# Tuning a nanobody against RuvC, one mutation at a time

The surface this nanobody covers on the Holliday junction resolvase RuvC is a patchwork: strands near the start of the chain, the loop between them, a neighbouring helix and a stretch near the far end. It offers greasy side chains, charged groups and exposed backbone.

The target's sequence: MIIGIDPGQSGAIAWIGRDGAGVEPLKNMTERDVVDLLRGFRKASICFIEHVHSMPRQGVASSFKFGMSYGGLRMAVVAAGVPLETVSPSKWQGDLGCRTKGDKNVTKRRAQELFPQIKITHAVADALLITEWGRRLGIREVA

The starting binder's sequence: QVQLQESGGGLVQPGGSLRLSCAASGTLANLLSSGWYRQAPGKERELVASIYGTDAIYYAESVEGRFTISRDNVKNTLYLQMNSLKPEDTAMYYCRDRQQLSWGQGTQVTVSS

Folding the sequences together gives this model.
């Protein structure tokens, strides 16, 4: 099982395993819910979290709040015993052929192509794509 | 379009049991990645139980050992067996489909002495 996390306020946690894919927007989960969900996937091979940086100058309070949330997500993965790695937006977008330049419809359409069984929204598209990106790394390593 | 319909809620005394059902219908309905949430008045909606595939099952700490989630793939129905109910379990219970990102309308569970 591969887990992918888009850590933004409108982000999500996604997973791909033997029985298909699933996803849950972060806005639908308390911190306890995130911990419980990730404990559920404790046997996952790896989790990829998007590498993000702070926003520009204003929003000092917003940058702090984001950093707290980002740190909490990372720690919940670590506490679940799941290996944690980062991936840049440019890396997964480039490898999947969906560079956005800020247009969320590009990644949404790409996610619709790759996950026709899932109702794709802007909230879940990036997490699913990050997870698919990570899954493709595992395929190349399998004998 | 997926539609989720919960049933089985009601009024029960402490220590009692209820079985909730969530029937999924629509072209892409399967409940393979799904769960139960609940929301008490004035509180945030919280995860109660989650199921993925056949063997990835998780419970909130407050219900572990008392509640059992299961899925019938033939009937396309998710279940929550709730035993040893406590007043703290009083809430609206919602079915969640994590592929279609759908919620049911909810079913009320009230545990009152």
């Amino acid at each position: 099982m591969i887990i992918g996390i888009d850590p933004g306020q409108s982000g999500a946690i996604a997973w791909i395993g033997r029985d298909g894919a699933g996803v849950e927007p972060l806005k639908n989960m308390t911190e306890r819910d995130v911990v419980d969900l990730l404990r559920g996937f404790r046997k996952a091979s790896i989790c990829f979290i998007e590498h993000v940086h702070s926003m520009p100058r204003q929003g000092v309070a917003s940058s702090f709040k984001f950093g707290m949330s980002y740190g909490g997500l990372r720690m919940a993965v670590v506490a679940a015993g799941v290996p944690l790695e980062t991936v840049s937006p440019s890396k997964w977008q480039g490898d999947l052929g969906c560079r956005t330049k800020g247009d969320k419809n590009v990644t949404k359409r790409r996610a619709q192509e790759l996950f026709p069984q899932i109702k794709i929204t802007h909230a879940v598209a990036d997490a699913l794509l990050i997870t698919e990106w990570g899954r493709r790394l595992g395929i190349r390593e399998v004998a | 379009q997926v539609q989720l319909q919960e049933s089985g809620g009601g009024l029960v005394q402490p220590g009692g049991s209820l079985r909730l059902s969530c029937a999924a219908s629509g072209t892409l309905a399967n409940l393979l990645s799904s769960g139960w949430y609940r929301q008490a008045p004035g509180k945030e909606r919280e995860l109660v139980a989650s199921i993925y595939g056949t063997d990835a099952i998780y419970y909130a700490e407050s219900v572990e050992g008392r509640f059992t989630i299961s899925r019938d793939n033939v009937k396309n129905t998710l279940y929550l067996q709730m035993n040893s109910l406590k007043p703290e379990d009083t809430a609206m219970y919602y079915c969640r489909d994590r592929q279609q990102l759908s919620w049911g309308q909810g079913t009320q569970v009230t545990v009152s002495s």

Residues are numbered sequentially along each chain, without an antibody numbering scheme. Every structure and change in binding here is computed, not measured. Each variant adds one mutation to the running best, initially the starting design.

## 1. Ser33Glu

If the binder undergoes Ser33Glu, its complex with the target is predicted to form far less readily. Ser33, in the CDR1 loop, hydrogen-bonds to the target's Trp15. With glutamate, no reliable binding arrangement emerges, perhaps because a long, charged side chain cannot fit where a small hydroxyl does.

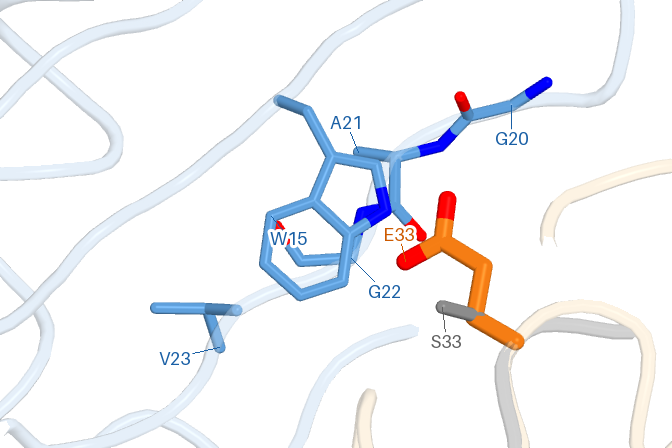
Ser33Glu laid onto the earlier pose near target Trp15 and Ala21, with the old side chain gray, the new one orange and target residues blue. These views use one predicted model apiece and draw its polar contacts as dashes; a bond that most other predictions lack is treated as absent in the text.

## 2. Tyr58Asn

Should Tyr58Asn be adopted, the target is expected to be held about equally tightly. In CDR2, Tyr58 rests against the target's Arg39 and Gly40. Asparagine touches Gly40 and Leu37 instead, hydrogen-bonding to the latter's backbone.

Elsewhere, the binder's Thr54 and Tyr59 gain backbone hydrogen bonds to target Asp19 and Arg39, respectively, and its Glu64 forms a salt bridge with Arg39. These polar contacts may simply offset the lost ring. Tyrosine stays.

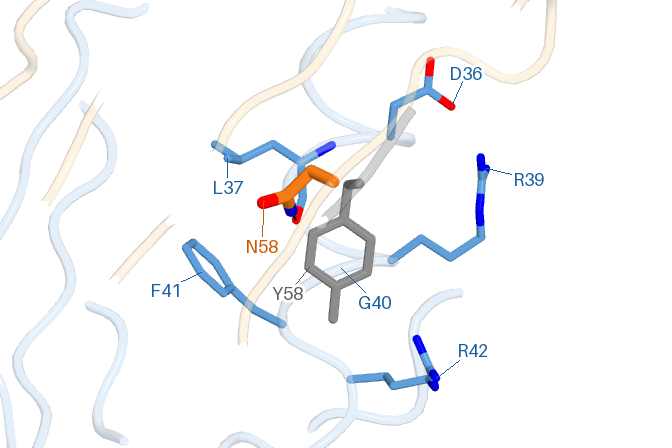
Tyr58Asn beside target Leu37, Arg39 and Gly40.

## 3. Asp55Lys

With Asp55Lys, the binder is expected to bind less tightly. Asp55 in CDR2 only grazes the target's Arg18, and lysine makes no lasting contact. Charges act at a distance, though, so putting a positive one near that arginine plausibly turns attraction into repulsion.

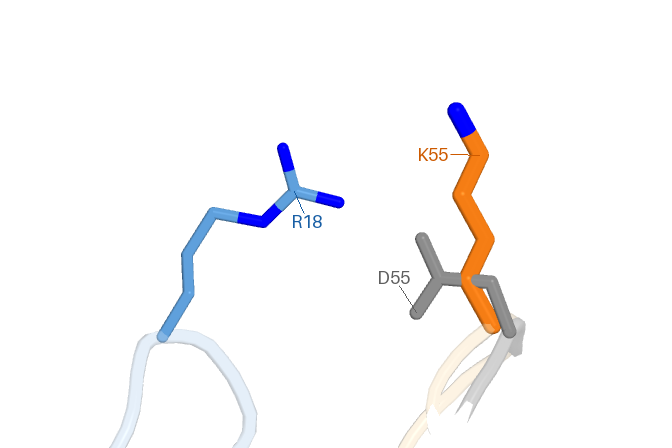
Asp55Lys near target Arg18.

## 4. Gly53Ala

In terms of predicted binding, Gly53Ala is a large step backward from the running best. Gly53 in CDR2 just brushes the target's Asp19, yet adding a methyl group leaves the binder's placement uncertain. Glycine may allow a close approach, or a backbone bend that other residues resist.

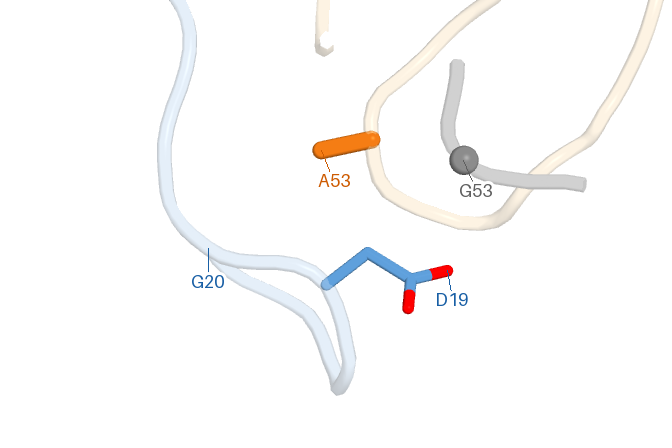
Gly53Ala laid onto the earlier pose, beside target Asp19 and Gly20.

## 5. Arg98Pro

For Arg98Pro, the computed result is a heavy loss in binding relative to the running best. In CDR3, Arg98 lies against the target's Trp15, forms a salt bridge with Glu24 and hydrogen-bonds backbone to backbone with Val23. Proline yields no dependable complex. It has little reach and no backbone NH, so it probably disrupts both the packing and the backbone pairing.

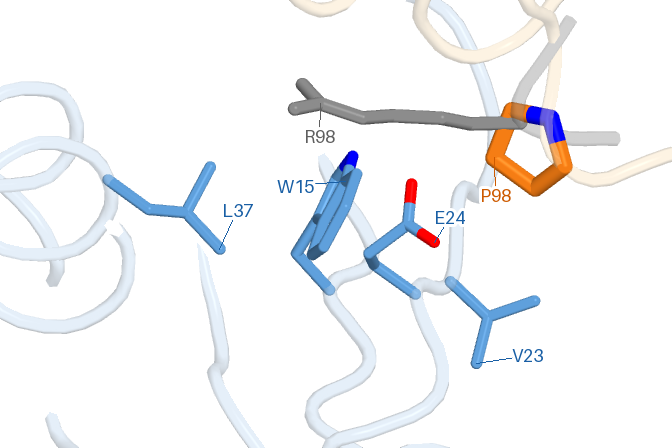
Arg98Pro laid onto the earlier pose, near target Trp15, Val23 and Glu24.

## 6. Asp55Arg

If the binder takes on Asp55Arg, the complex is predicted to form much less readily. Aspartate's light touch on the target's Arg18 gives way to a binder with no clear docking position. As with lysine, a long, positive side chain seems ill suited to this neighbour.

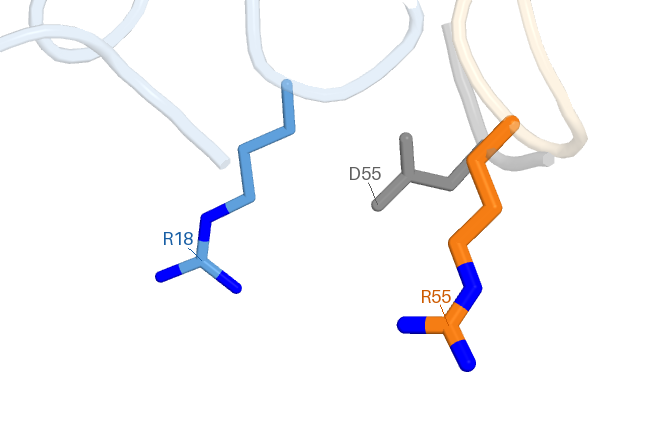
Asp55Arg near target Arg18.

## 7. Arg98Lys

Should Arg98Lys be adopted, the modelled hold on the target becomes far weaker. Lysine could in principle keep both the salt bridge to target Glu24 and the backbone bond to Val23, but no convincing complex appears. Positive charge is apparently not enough. Lysine lacks arginine's broad, flat end, which may matter beside the target's Trp15.

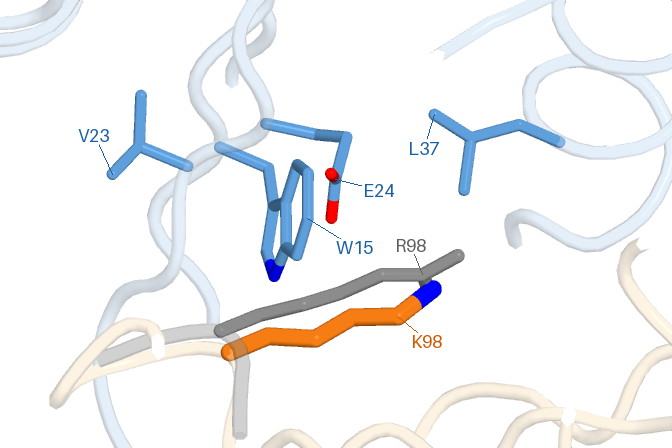
Arg98Lys among target Trp15, Val23, Glu24 and Leu37.

## 8. Leu101Val

With Leu101Val, the binder is expected to bind much less tightly. Leu101 in CDR3 makes a hydrophobic contact with the target's Val124, whereas the valine variant cannot be placed with any certainty. Valine is greasy too, but it is shorter and branches closer to the backbone, so it may fail to reach.

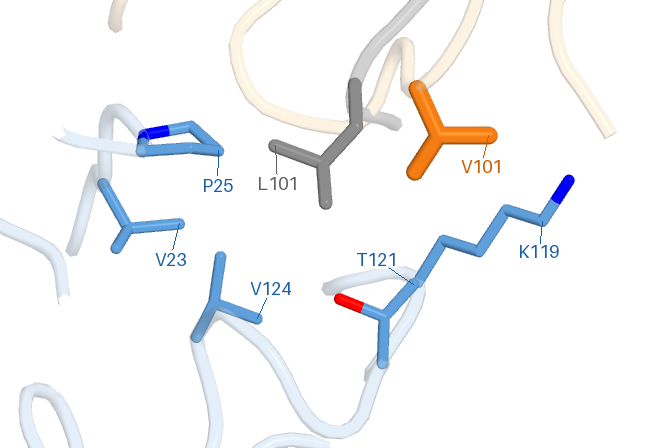
Leu101Val laid onto the earlier pose, near target Val23, Pro25 and Val124.

## 9. Gly53Arg

As far as computed binding goes, Gly53Arg falls far behind the running best. Arginine might seem a natural partner for the target's Asp19, which glycine only skims, but the model finds no trustworthy fit. If a methyl group is already too much here, a complementary charge is unlikely to compensate for still more bulk.

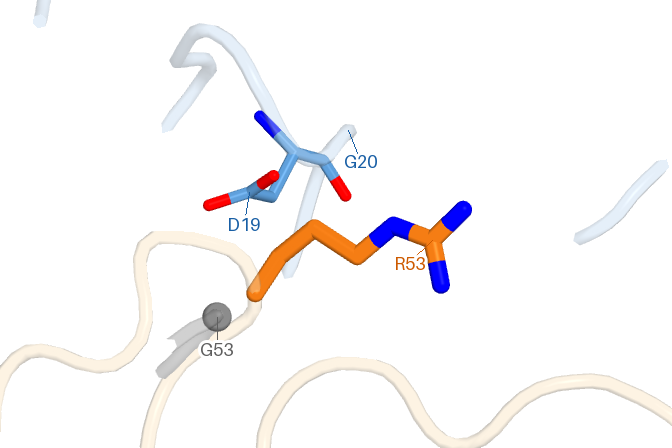
Gly53Arg laid onto the earlier pose, beside target Asp19 and Gly20.

## 10. Gly53Asn

The Gly53Asn variant shows a large predicted loss in binding against the running best. Asparagine often substitutes for glycine in tight turns, yet here the faint contact with target Asp19 gives way to an unresolved complex. Together, the three substitutions suggest that there is little room for any side chain.

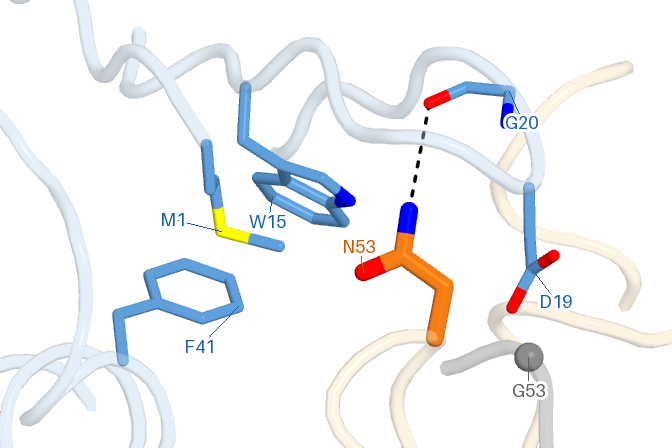
Gly53Asn with target Trp15, Asp19, Gly20 and Phe41.

## 11. Gln99Tyr

If Gln99Tyr is introduced, the complex is expected to form far less readily. Gln99 in CDR3 hydrogen-bonds to the backbone of target Ala21, leans on Ile118 and pairs its own backbone with that of Lys119. It thus bridges two distant parts of the target's sequence. Tyrosine gives no credible arrangement, possibly because a rigid ring cannot mimic the slender amide.

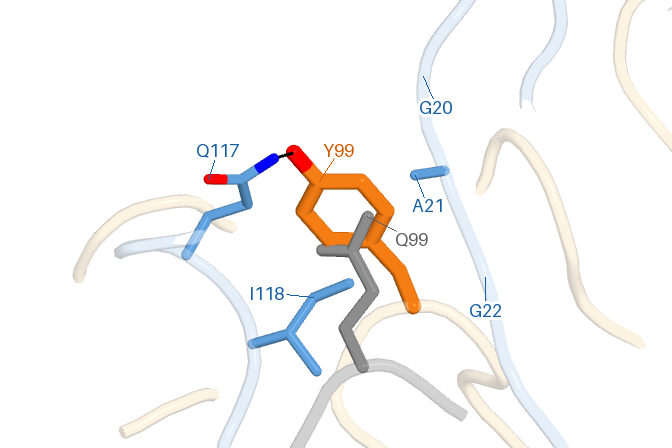
Gln99Tyr near target Ala21, Gln117 and Ile118.

## 12. Gln99Ala

Should the binder adopt Gln99Ala, its predicted grip is much weaker. Alanine has no side-chain group to bond with the target's Ala21 and little surface to offer Ile118, and the binder's position is again in doubt. Since both larger and smaller replacements fare badly, glutamine's particular reach and polarity probably matter.

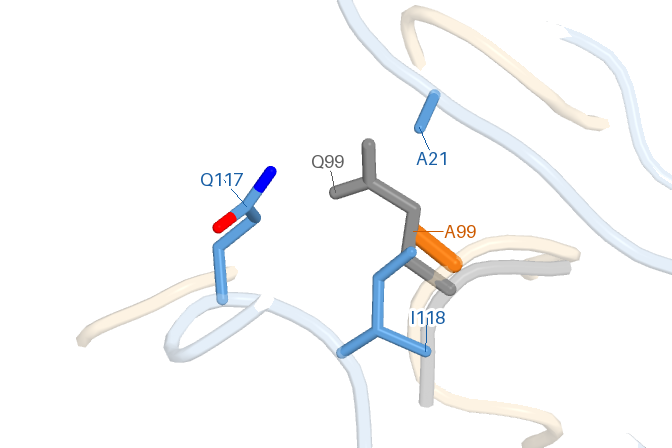
Gln99Ala near target Ala21, Gln117 and Ile118.

## 13. Leu101Pro

With Leu101Pro, binding is expected to be far looser. Where leucine meets the target's Val124, proline produces no well-defined interface. Like valine, it lacks leucine's length, and it may also distort the CDR3 backbone.

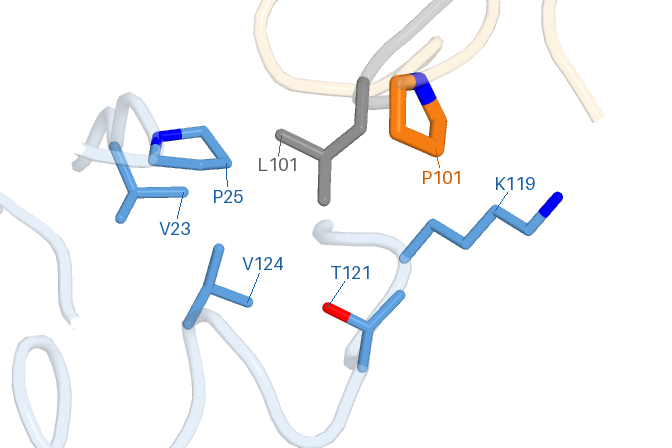
Leu101Pro laid onto the earlier pose, near target Val23, Pro25 and Val124.

## 14. Leu32Ser

In terms of predicted binding, Leu32Ser is an improvement over the running best. Both leucine and serine at this CDR1 position make only glancing contact with the target's Asp19, so the contacts do not explain the gain. A small polar residue may just sit more comfortably near a carboxylate. This variant becomes the running best.

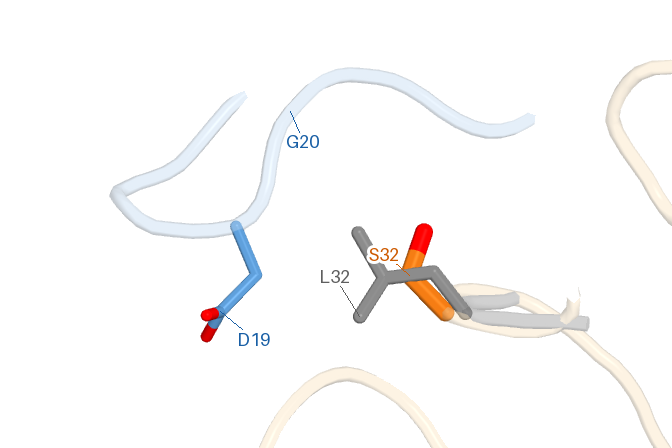
Leu32Ser beside target Asp19 and Gly20.

## 15. Leu28Gly

For Leu28Gly, added on top of Leu32Ser, the computed result is a loss in binding. Leu28 in CDR1 rests on the target's Gln117 in the starting design, but has no persistent target contact in the running best, and neither does glycine. The effect may be indirect, with glycine leaving the loop floppier.

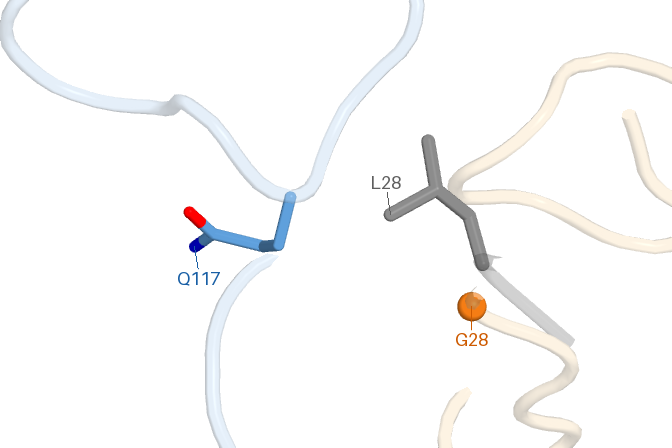
Leu28Gly with target Gln117.

## 16. Ser33Val

If the running best undergoes Ser33Val, the complex is predicted to form much less readily. Valine lacks the hydroxyl that serine offers to the target's Trp15, and no reliable binding mode is found. Taken with glutamate, this suggests a site that needs something both small and polar.

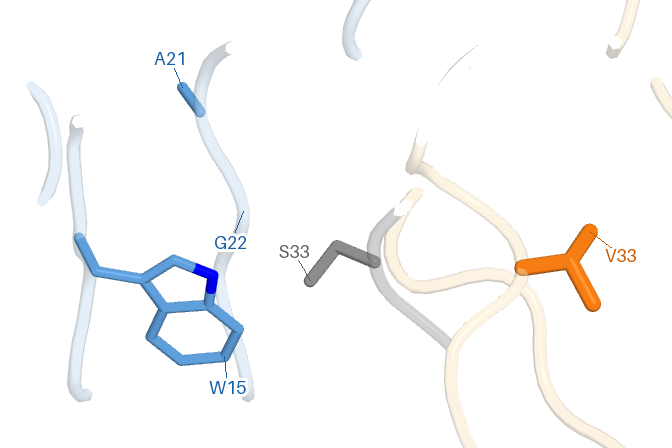
Ser33Val laid onto the earlier pose, near target Trp15, Ala21 and Gly22.

## 17. Arg98Tyr

Should Arg98Tyr be adopted, the target is expected to be held far more tightly. Tyrosine keeps arginine's contact with target Trp15 and its backbone bond to Val23, but lies against Glu24 instead of forming a salt bridge. Given the lysine and proline results, a flat side chain on a backbone free to pair seems to matter more than charge.

The interface shifts elsewhere too. The binder's Ser33 now nestles against target Trp15 and hydrogen-bonds to the backbone of Ala21, while its framework Arg45 bonds to the backbone of target Asn28. Binder Leu47 loses hold of target Asp33, and binder Tyr52 gives up its bond to the backbone of Gly17. The mutation is kept.

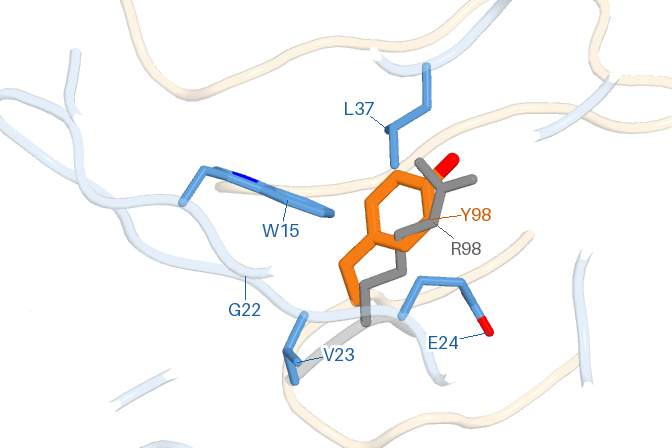
Arg98Tyr among target Trp15, Val23, Glu24 and Leu37.

## What this target wants from a binder

The best design overall combines Leu32Ser and Arg98Tyr. It has a confidently modelled interface and is predicted to bind far better than the starting design.

Its sequence: QVQLQESGGGLVQPGGSLRLSCAASGTLANLSSSGWYRQAPGKERELVASIYGTDAIYYAESVEGRFTISRDNVKNTLYLQMNSLKPEDTAMYYCRDYQQLSWGQGTQVTVSS

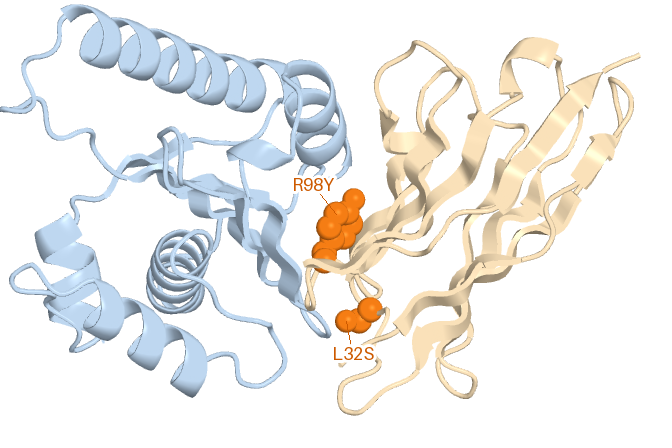
The final complex, with the target pale blue, the binder pale orange and the mutated side chains as orange spheres.

The predictions favor a binder built around the target's Trp15 and the adjacent strand. That means a flat side chain at binder position 98, best of those tried as tyrosine, and a small hydroxyl at 33. In CDR3, they favor Gln99 bridging target Ala21, Ile118 and Lys119, and a full-length leucine at 101, which ends up against target Val23. Binder Arg96 still supplies a salt bridge to target Glu24.

In CDR2, they favor glycine at 53 and aspartate at 55, which forms a salt bridge with target Arg18 in the final model. Binder Tyr52, never mutated here, covers target Met1, Trp15, Leu37, Gly40 and Phe41. Position 58 accepts tyrosine or asparagine. At the edge, in CDR1, serine is preferred to leucine at 32, and leucine to glycine at 28.

On the binder, the predictions argue against a side chain at 53, positive charge at 55, bulkier residues at 33, lysine or proline at 98, tyrosine or alanine at 99, and shorter residues at 101.